Scientist: The target is an N-acetyltransferase from Psychromonas.
Target sequence: MLQLLKAKAYELKKLADFYAVCGYGGTFNSDDTVFYILQDNKLCAVVRIASEQGIPVLRGMQVLPHLRGQHIGKELLKYMMSKLSPNQLPCYCLPHSHLINFYGEAGFVIAEPSNTPEFLIKRKQSYLQQGLKIELMVKN
Starting binder, the first baseline: NRRAFDERAVAAYGFAALNMKQLRAHGIRSLRELRALTPEELRRRLGLDDSYEVKVEEGHEPQVSVRISRRR

This is the structural model for those sequences.
């Protein structure tokens, strides 16, 4: 049974521990909005909307490897999209290029460079310099 | 020096995962170096015997990680 939840402040420590289990070094700031899934009462997926220089950025989508499939991640993304307030749009993400269709199904499209905050363009460039194949996408 | 990963994670979750910061702490200093290693070379670099498997993975985030699990 899947339970889809928005995190309360006292839950963030446990969610950060889950990030560490997944090998993800991300952390939570006080104005992040965090969503997670319990499967049979066990934490199995986490994602957040970070506020970066006042810009909403989807970060930290993590799903346990044995539960990987578009269903768990897709359900979490769909839930998160249904809970966004108007001030959390437009929302950006920088997925690996092989995930363009996954985020595209949630309404993300390739971001136009002329309409995209410069710090995100530079972040994509930094990832590319590291040898990662990354796209910059936006949901309006 | 302990192992590169927390054995309790493998017992609890069936795997442990290392990000590049942790890999650098164990002598793998860049994504280019990581990609040049065969799985056997990577396993040996992490001090793991052949009862373990390692897999380089790309998840949702713009990073690469190494998943460590028991073979079998």
């Amino acid at each position: 049974m899947l339970q889809l939840l928005k995190a309360k402040a006292y839950e963030l420590k446990k969610l950060a521990d889950f990030y560490a289990v997944c090998g993800y070094g991300g952390t939570f700031n006080s104005d992040d909005t965090v969503f997670y899934i319990l499967q049979d009462n066990k934490l199995c997926a986490v994602v957040r909307i970070a506020s970066e220089q006042g810009i909403p950025v989807l970060r930290g989508m993590q799903v346990l490897p044995h539960l990987r499939g578009q269903h768990i991640g897709k359900e979490l993304l769909k839930y998160m999209m249904s809970k966004l307030s108007p001030n959390q749009l437009p929302c950006y993400c920088l997925p690996h290029s092989h995930l363009i269709n996954f985020y595209g199904e949630a309404g993300f499209v390739i971001a136009e460079p002329s309409n995209t905050p410069e710090f995100l363009i530079k972040r994509k460039q930094s990832y590319l310099q590291q040898g990662l194949k990354i796209e910059l996408m936006v949901k309006n | 020096n302990r192992r590169a990963f927390d054995e309790r994670a493998v017992a609890a979750y069936g795997f442990a995962a290392l990000n590049m910061k942790q890999l650098r702490a164990h002598g793998i200093r860049s994504l280019r170096e990581l990609r040049a290693l065969t799985p056997e070379e990577l396993r040996r670099r992490l001090g793991l015997d052949d009862s373990y498997e390692v897999k380089v993975e790309e998840g949702h985030e713009p990073q690469v990680s190494v998943r460590i699990s028991r073979r079998r």
All the structures here are modelled, so every effect on binding is a prediction from those models, not a measurement. I hope you don't mind my asking, but does F15->M/E58->D reduce how well the binder holds onto the target? Both residues are in loops.

Colleague: Yes, the hold is predicted to weaken, so the baseline stays as it is. F15 lies against the target's L64 and P65. M15 keeps P65 but swaps L64 for V21. D58 still rests on the target's H96, as E58 does. Further off, the binder's L31 loses its packing on G131, R35 loses a side-chain H-bond to the backbone of G131, and E61 loses its H-bond to Y24. One possible reason is that a flexible methionine replaces a flat aromatic ring on a nonpolar patch, but the two changes come together and neither can be blamed alone.

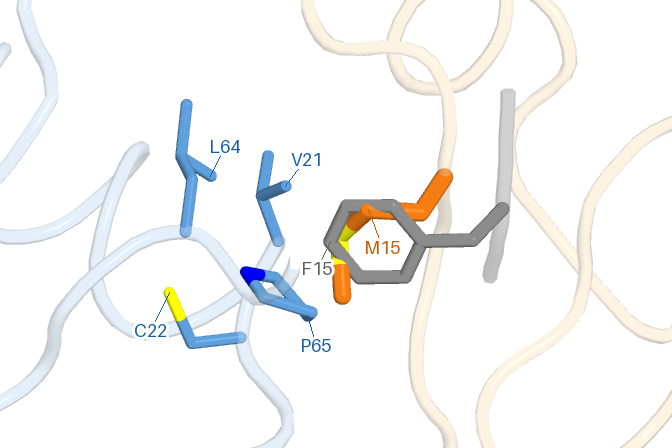
F15->M in close-up, with the old side chain in gray, the new one in orange and the target's V21, C22, L64 and P65 in blue. These views use one predicted model apiece and draw its polar contacts as dashes; the discussion ignores those that don't recur across predictions.

Scientist: Next is H60->Y, a single change in a loop. Is that mutant likely to gain or lose affinity for the target?

Colleague: It is likely to gain affinity, and Y60 joins the baseline. H60 packs on the target's M61, L99, F102 and Y103 and forms an H-bond to Y103. Y60 gives up that H-bond along with L99 and Y103, holds on to M61 and F102, and adds V63. So the mutant does better in the predictions despite losing a polar contact. My inference is that this largely nonpolar patch favors tyrosine's larger, less polar ring over histidine's.

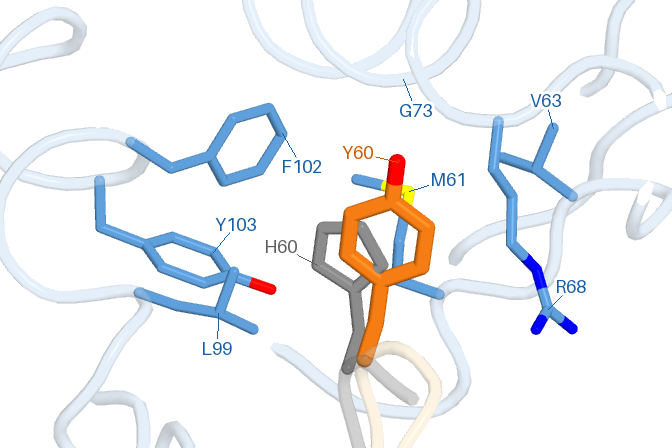
H60->Y in close-up, with the target's M61, V63, R68, G73, L99, F102 and Y103.

Scientist: Staying in that loop, is E61->Q/P62->V tolerated without loss of affinity?

Colleague: No, a loss of affinity is predicted, and the baseline is kept. E61 is a busy residue. Its side chain H-bonds to the target's Y24 and to the backbone of G60, it packs on Y24, R59 and G60, and its own backbone H-bonds to H96. Q61 keeps the G60 and H96 bonds and adds one to the backbone of L58, but it loses Y24 altogether. V62 retains P62's packing on Y127 and I134 and gains L94. The missing Y24 contact is a plausible cause, since glutamine is about as long as glutamate but carries no charge. Still, the pair can't be separated here.

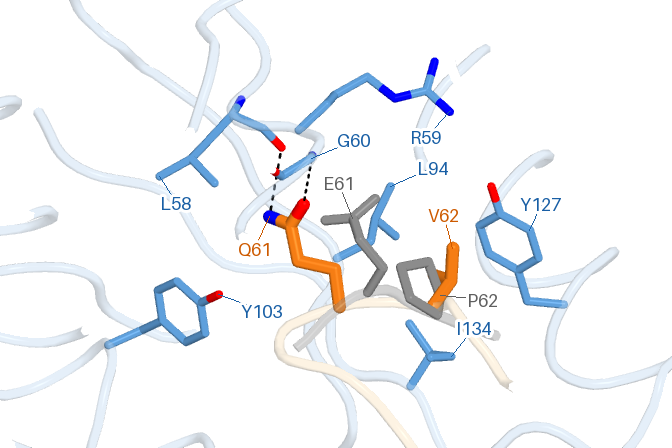
E61->Q/P62->V in close-up, with the target's L58, R59, G60, L94, Y103, Y127 and I134.

Scientist: What happens to binding of the target when the binder carries Y13->N/S69->E? The first is in helix 1, the second in strand 3.

Colleague: Binding probably improves, and both changes enter the baseline. The contacts say little about why. Y13 packs on the target's V21, and so does the smaller, more polar N13. Position 69 has no steady contact with the target as serine or as glutamate. The gain belongs to the pair, and I can't assign it to either change.

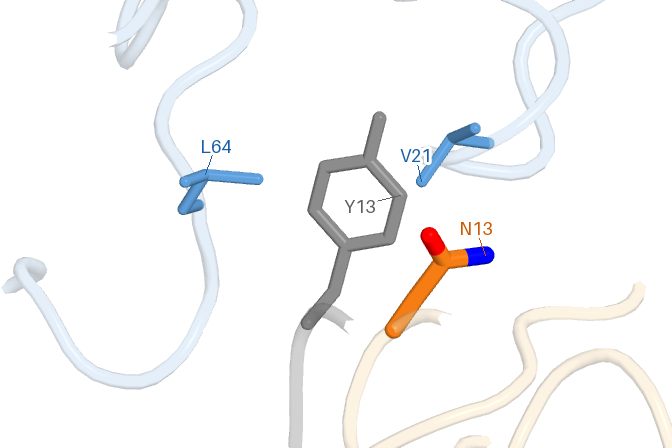
Y13->N in close-up, with the target's V21 and L64.

Scientist: Does N13->L hurt the binder's binding, taken alone on this new baseline?

Colleague: Yes, it is predicted to hurt binding, so N13 stays. This is a clean test of one position, yet the contacts look the same: L13 packs on the target's V21 just as N13 does. You might expect a greasy side chain to suit a valine, but the prediction goes the other way, and the listed contacts don't explain it.

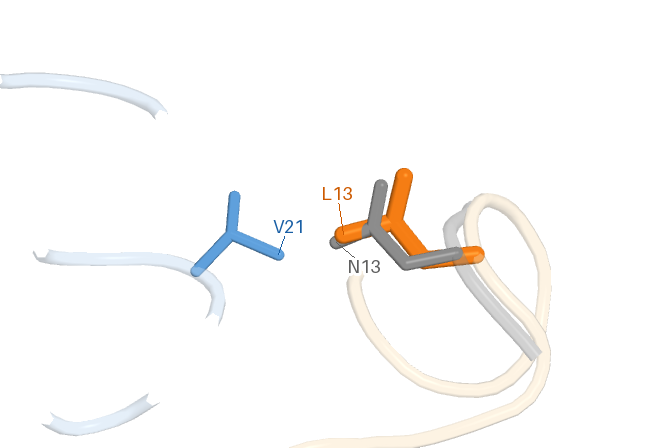
N13->L in close-up, with the target's V21.

Scientist: Back in the loop, how does E61->D/P62->G look for binding?

Colleague: Poor: binding is predicted to deteriorate badly, and the baseline holds. In the baseline, E61 reaches Y24 and G60 on the target, while P62 packs on Y127 and I134. In this mutant the model can't place either new residue with any confidence, so there are no new contacts to compare. Aspartate keeps the negative charge on a shorter side chain, and glycine has no side chain to pack with. Either could matter, and the test doesn't say which.

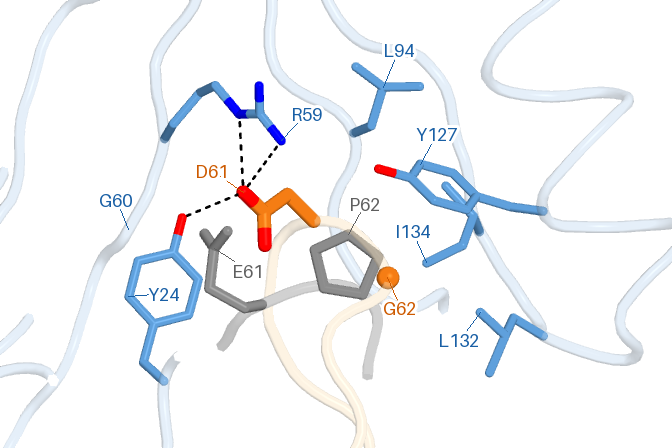
E61->D/P62->G in close-up, with the target's Y24, R59, G60, L94, Y127, L132 and I134.

Scientist: Does P62->Y on its own reduce how well the binder holds onto the target?

Colleague: Yes, and the predicted loss is large, so P62 remains. Locally the change looks attractive: Y62 still packs on the target's Y127 and I134, and it adds an H-bond to R59. The cost shows up next door, where the binder's E61 loses its H-bond to Y24 and its packing on Y24 and G60. I infer that the bulky tyrosine disturbs its neighbor, costing more than the new bond returns.

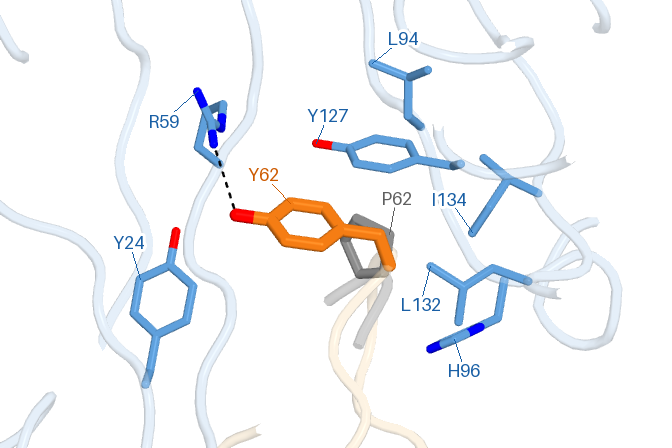
P62->Y in close-up, with the target's Y24, R59, L94, H96, Y127, L132 and I134.

Scientist: Now N13->T/E57->L, in helix 1 and strand 2. Is this mutant likely to gain or lose affinity?

Colleague: It is likely to lose a good deal of affinity, and the baseline doesn't move. N13 packs on the target's V21, and E57 forms a salt bridge with R68. Neither replacement settles into a position the model trusts. Leucine has no charge and can't form that salt bridge, which is a reasonable suspect, but T13 changes at the same time.

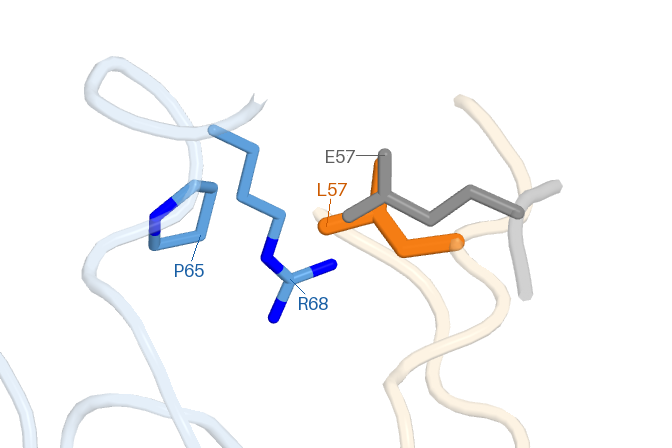
E57->L in close-up, with the target's P65 and R68.

Scientist: Is Y60->I/P62->Y tolerated without loss of affinity?

Colleague: No, a large loss of affinity is predicted, and both original residues stay. Y60 packs on the target's M61, V63 and F102, and P62 on Y127 and I134. Here the placement of both new residues is too uncertain to read. P62->Y is already predicted to be very damaging alone, so this mutant tells us little about isoleucine at 60.

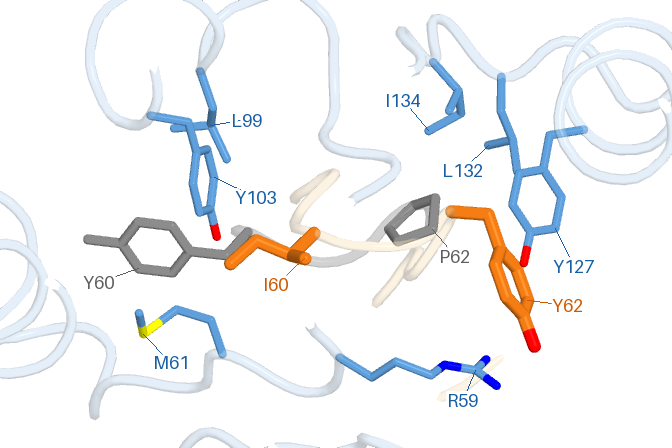
Y60->I/P62->Y in close-up, with the target's R59, M61, L99, Y103, Y127, L132 and I134.

Scientist: What happens to binding when the binder carries Q22->L/L31->E, in helices 2 and 3?

Colleague: Binding probably deteriorates sharply, so the baseline is unchanged. Q22 has only a marginal contact with the target's G23, and L22 has no steady one. L31 matters more in the model: it packs on G131 and L132, while E31 keeps just a faint touch on L132. Nearby, R35 loses its side-chain H-bond to the backbone of G131. Elsewhere, N13 lets go of V21 and Q63 loses its side-chain H-bond to the backbone of G23. E61 does gain a salt bridge with R59, but the prediction is still much worse. A charged side chain facing a leucine is a likely part of the problem, though Q22->L is there too.

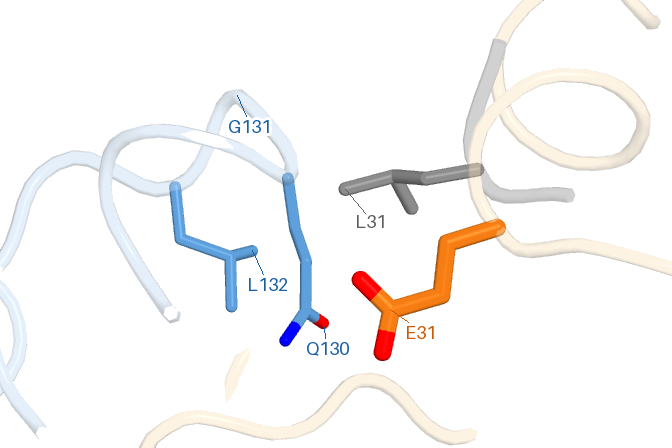
L31->E in close-up, with the target's Q130, G131 and L132.

Scientist: Does E61->N hurt the binder's binding, with nothing else altered?

Colleague: Yes, it is predicted to hurt binding a great deal, and E61 is kept. N61 still packs on the target's Y24 and G60, keeps the side-chain H-bond to the backbone of G60, adds one to the backbone of M61, and keeps its own backbone bond to H96. What goes is the H-bond to Y24, and the binder's Q63 also loses its bond to the backbone of G23. Asparagine is shorter than glutamate and uncharged, which probably makes it a poor substitute here.

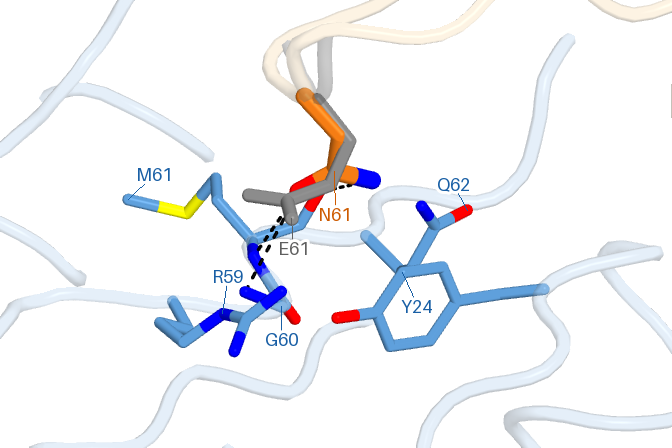
E61->N in close-up, with the target's Y24, R59, G60, M61 and Q62.

Scientist: How does N13->Y/E58->Y look for binding? That puts the starting residue back at 13.

Colleague: Poor: binding is predicted to deteriorate, and the baseline stands. Y13 packs on the target's V21, as N13 does. Y58 still packs on H96, adds L132, and gains a backbone H-bond to H96. Against that, N19 and Q63 both lose their side-chain H-bonds to the backbone of G23. Those losses may outweigh the new contacts, but the two changes can't be told apart.

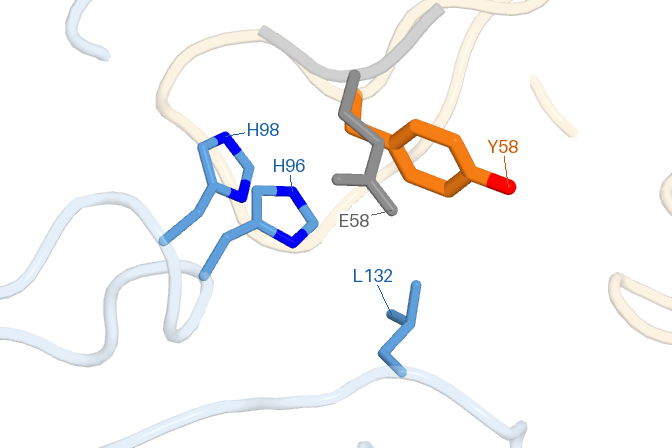
E58->Y in close-up, with the target's H96, H98 and L132.

Scientist: Does Y60->W/R67->H reduce how well the binder holds onto the target? One is in the loop, the other in strand 3.

Colleague: Yes, the hold is predicted to be much weaker, so Y60 and R67 stay. W60 actually touches more of the target than Y60: it keeps M61, V63 and F102 and adds Q62 and L99. H67 packs on P65, as R67 does. The losses are around them: A17 leaves C22, N19 loses its bond to the backbone of G23, and E61 loses its H-bond to Y24. Tryptophan's extra bulk may shift the surroundings, though R67->H could contribute.

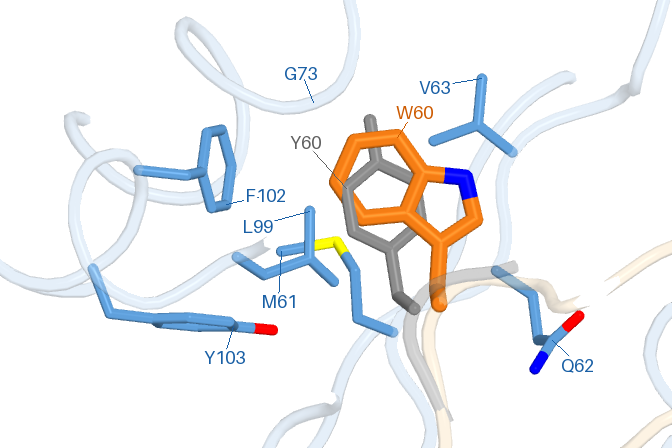
Y60->W in close-up, with the target's M61, Q62, V63, G73, L99, F102 and Y103.

Scientist: And A17->P/P62->Y, with A17 in strand 1: a likely gain or loss of affinity?

Colleague: A large loss is likely, and the baseline is kept. A17 packs on the target's C22, and P62 on Y127 and I134. Neither new residue has a placement worth interpreting. P62->Y alone is already predicted to be very harmful, so P17 can't be judged from this mutant.

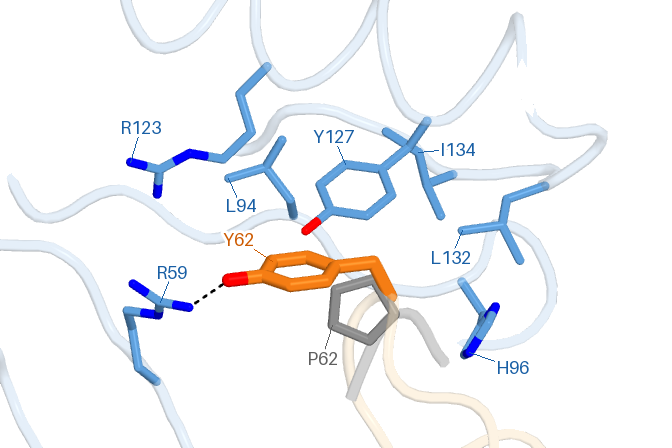
P62->Y in close-up, with the target's R59, L94, H96, R123, Y127, L132 and I134.

Scientist: Is E58->N/P62->M tolerated without loss of affinity?

Colleague: No, affinity is predicted to fall, and the baseline remains. The new residues themselves make plenty of contacts. N58 packs on the target's H96 and H98, while M62 keeps Y127 and I134, adds L94, and forms a backbone-to-backbone H-bond with L94. But E61 loses both its H-bond to Y24 and its packing there, and N13 loses V21. Disturbing E61 is a plausible cost of replacing P62, although E58->N may share the blame.

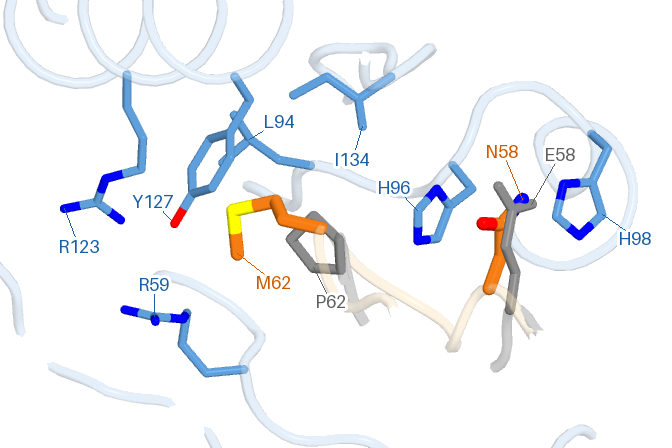
E58->N/P62->M in close-up, with the target's R59, L94, H96, H98, R123, Y127 and I134.

Scientist: What happens to binding when the binder carries D6->S/S65->N, in helix 1 and strand 3?

Colleague: Binding probably improves, and both changes join the baseline. Position 6 has no steady contact with the target before or after. S65 has none either, but N65 forms a side-chain H-bond to the backbone of G23. Asparagine's longer, polar side chain suits that role, so the new bond is a sensible explanation. It isn't proven, because D6->S comes along with it.

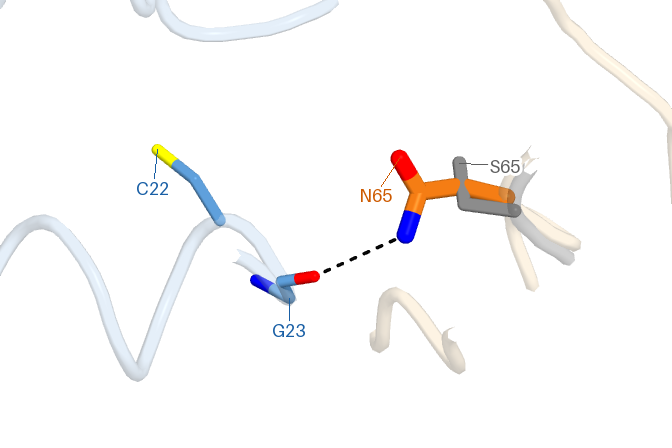
S65->N in close-up, with the target's C22 and G23.

Scientist: Does A4->S/Y60->H hurt the binding? A4 is in helix 1, and H60 is the starting residue.

Colleague: Yes, it is predicted to hurt binding, so Y60 stays. Position 4 has no steady contact with the target either way. H60 packs on M61, L99 and F102 and regains the H-bond to Y103, but loses V63. E61 even gains a salt bridge with R59. The result agrees with the earlier single change at 60, where tyrosine is preferred to histidine despite that H-bond, though A4->S keeps this from being a clean repeat.

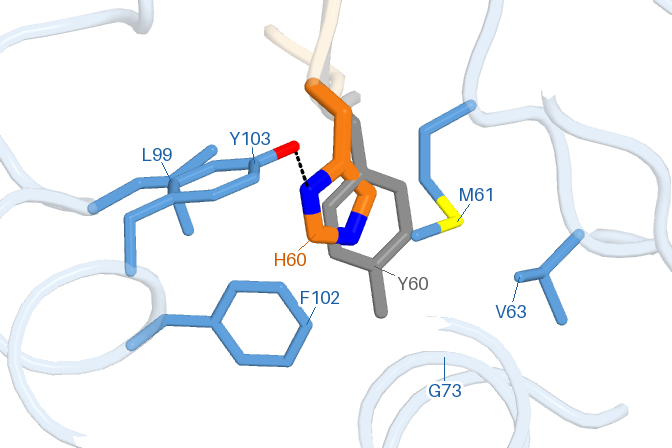
Y60->H in close-up, with the target's M61, V63, G73, L99, F102 and Y103.

Scientist: How does R35->H/P62->H look for binding, in helix 3 and the loop?

Colleague: Poor: binding is predicted to deteriorate, and the baseline keeps both residues. R35 forms a side-chain H-bond to the backbone of the target's G131, while H35 has no steady contact. H62 gains an H-bond to Y127 and still packs on it, but loses I134. L31 also leaves G131, N19 loses its bond to the backbone of G23, and E61 no longer packs on Y24. Histidine is shorter than arginine, which may explain the lost reach at 35, but the overall result belongs to the pair.

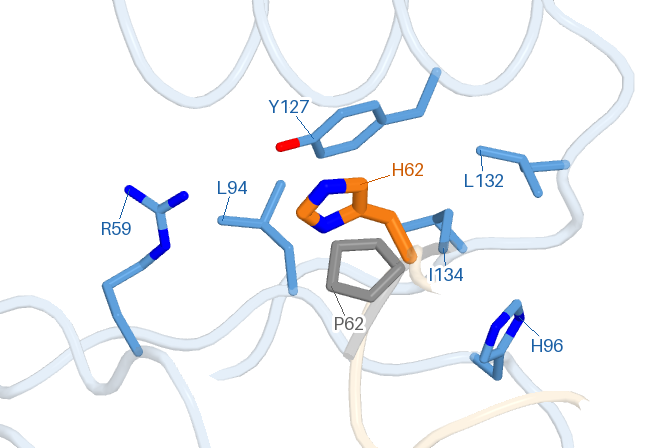
P62->H in close-up, with the target's R59, L94, H96, Y127, L132 and I134.

Scientist: Which design stands at the end, and what does it carry?

Colleague: The best is the starting binder with H60->Y, Y13->N, S69->E, D6->S and S65->N. It is predicted to bind far better than the start, and the model is confident of its interface.
Final sequence: NRRAFSERAVAANGFAALNMKQLRAHGIRSLRELRALTPEELRRRLGLDDSYEVKVEEGYEPQVNVRIERRR

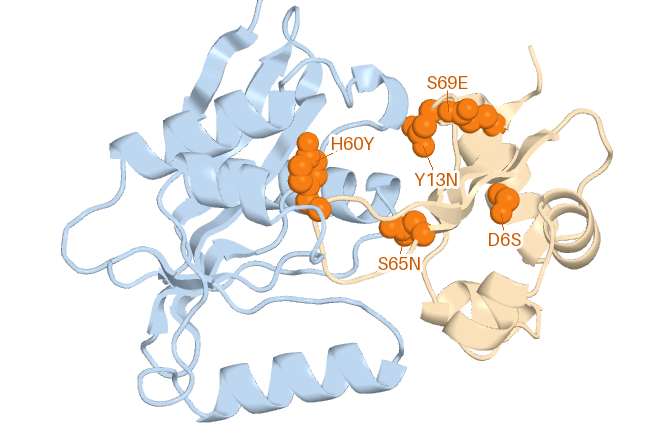
The whole final complex, with the target in pale blue, the binder in pale orange, and the side chains that differ from the start as orange spheres.

Scientist: So what does this target want from a binder?

Colleague: The predictions favor a loop built around Y60, E61 and P62. At 60, they favor a tyrosine against M61, V63 and F102. Histidine ranks lower, and tryptophan fares badly in a pair, so more contact isn't automatically better. At 61, keep glutamate, which reaches Y24 and the backbone of G60. Asparagine alone is predicted to be very costly, and the pairs containing glutamine or aspartate also lose. At 62, keep the compact proline against Y127 and I134. Tyrosine alone does badly, and every pair that replaces this proline loses too.

Around that loop, the advice is less certain. Nonpolar side chains suit F15, near V21, L64 and P65, and L31, near G131 and L132; avoid a charge at 31. E57 can pair with the positive R68, and R35 can reach the backbone of G131. Polar side chains at 19, 63 and 65 can H-bond to the backbone of G23. E58 sits by H96, and no replacement tried there helps, though each is tested in a pair. At 13, asparagine is favored over leucine, for reasons the contacts don't show.

The broader lesson is to judge a change by what it does to its neighbors as well as by the contacts it adds. Several mutants here gain a bond or more packing, yet are predicted to bind worse while contacts at E61 or around G23 fall away.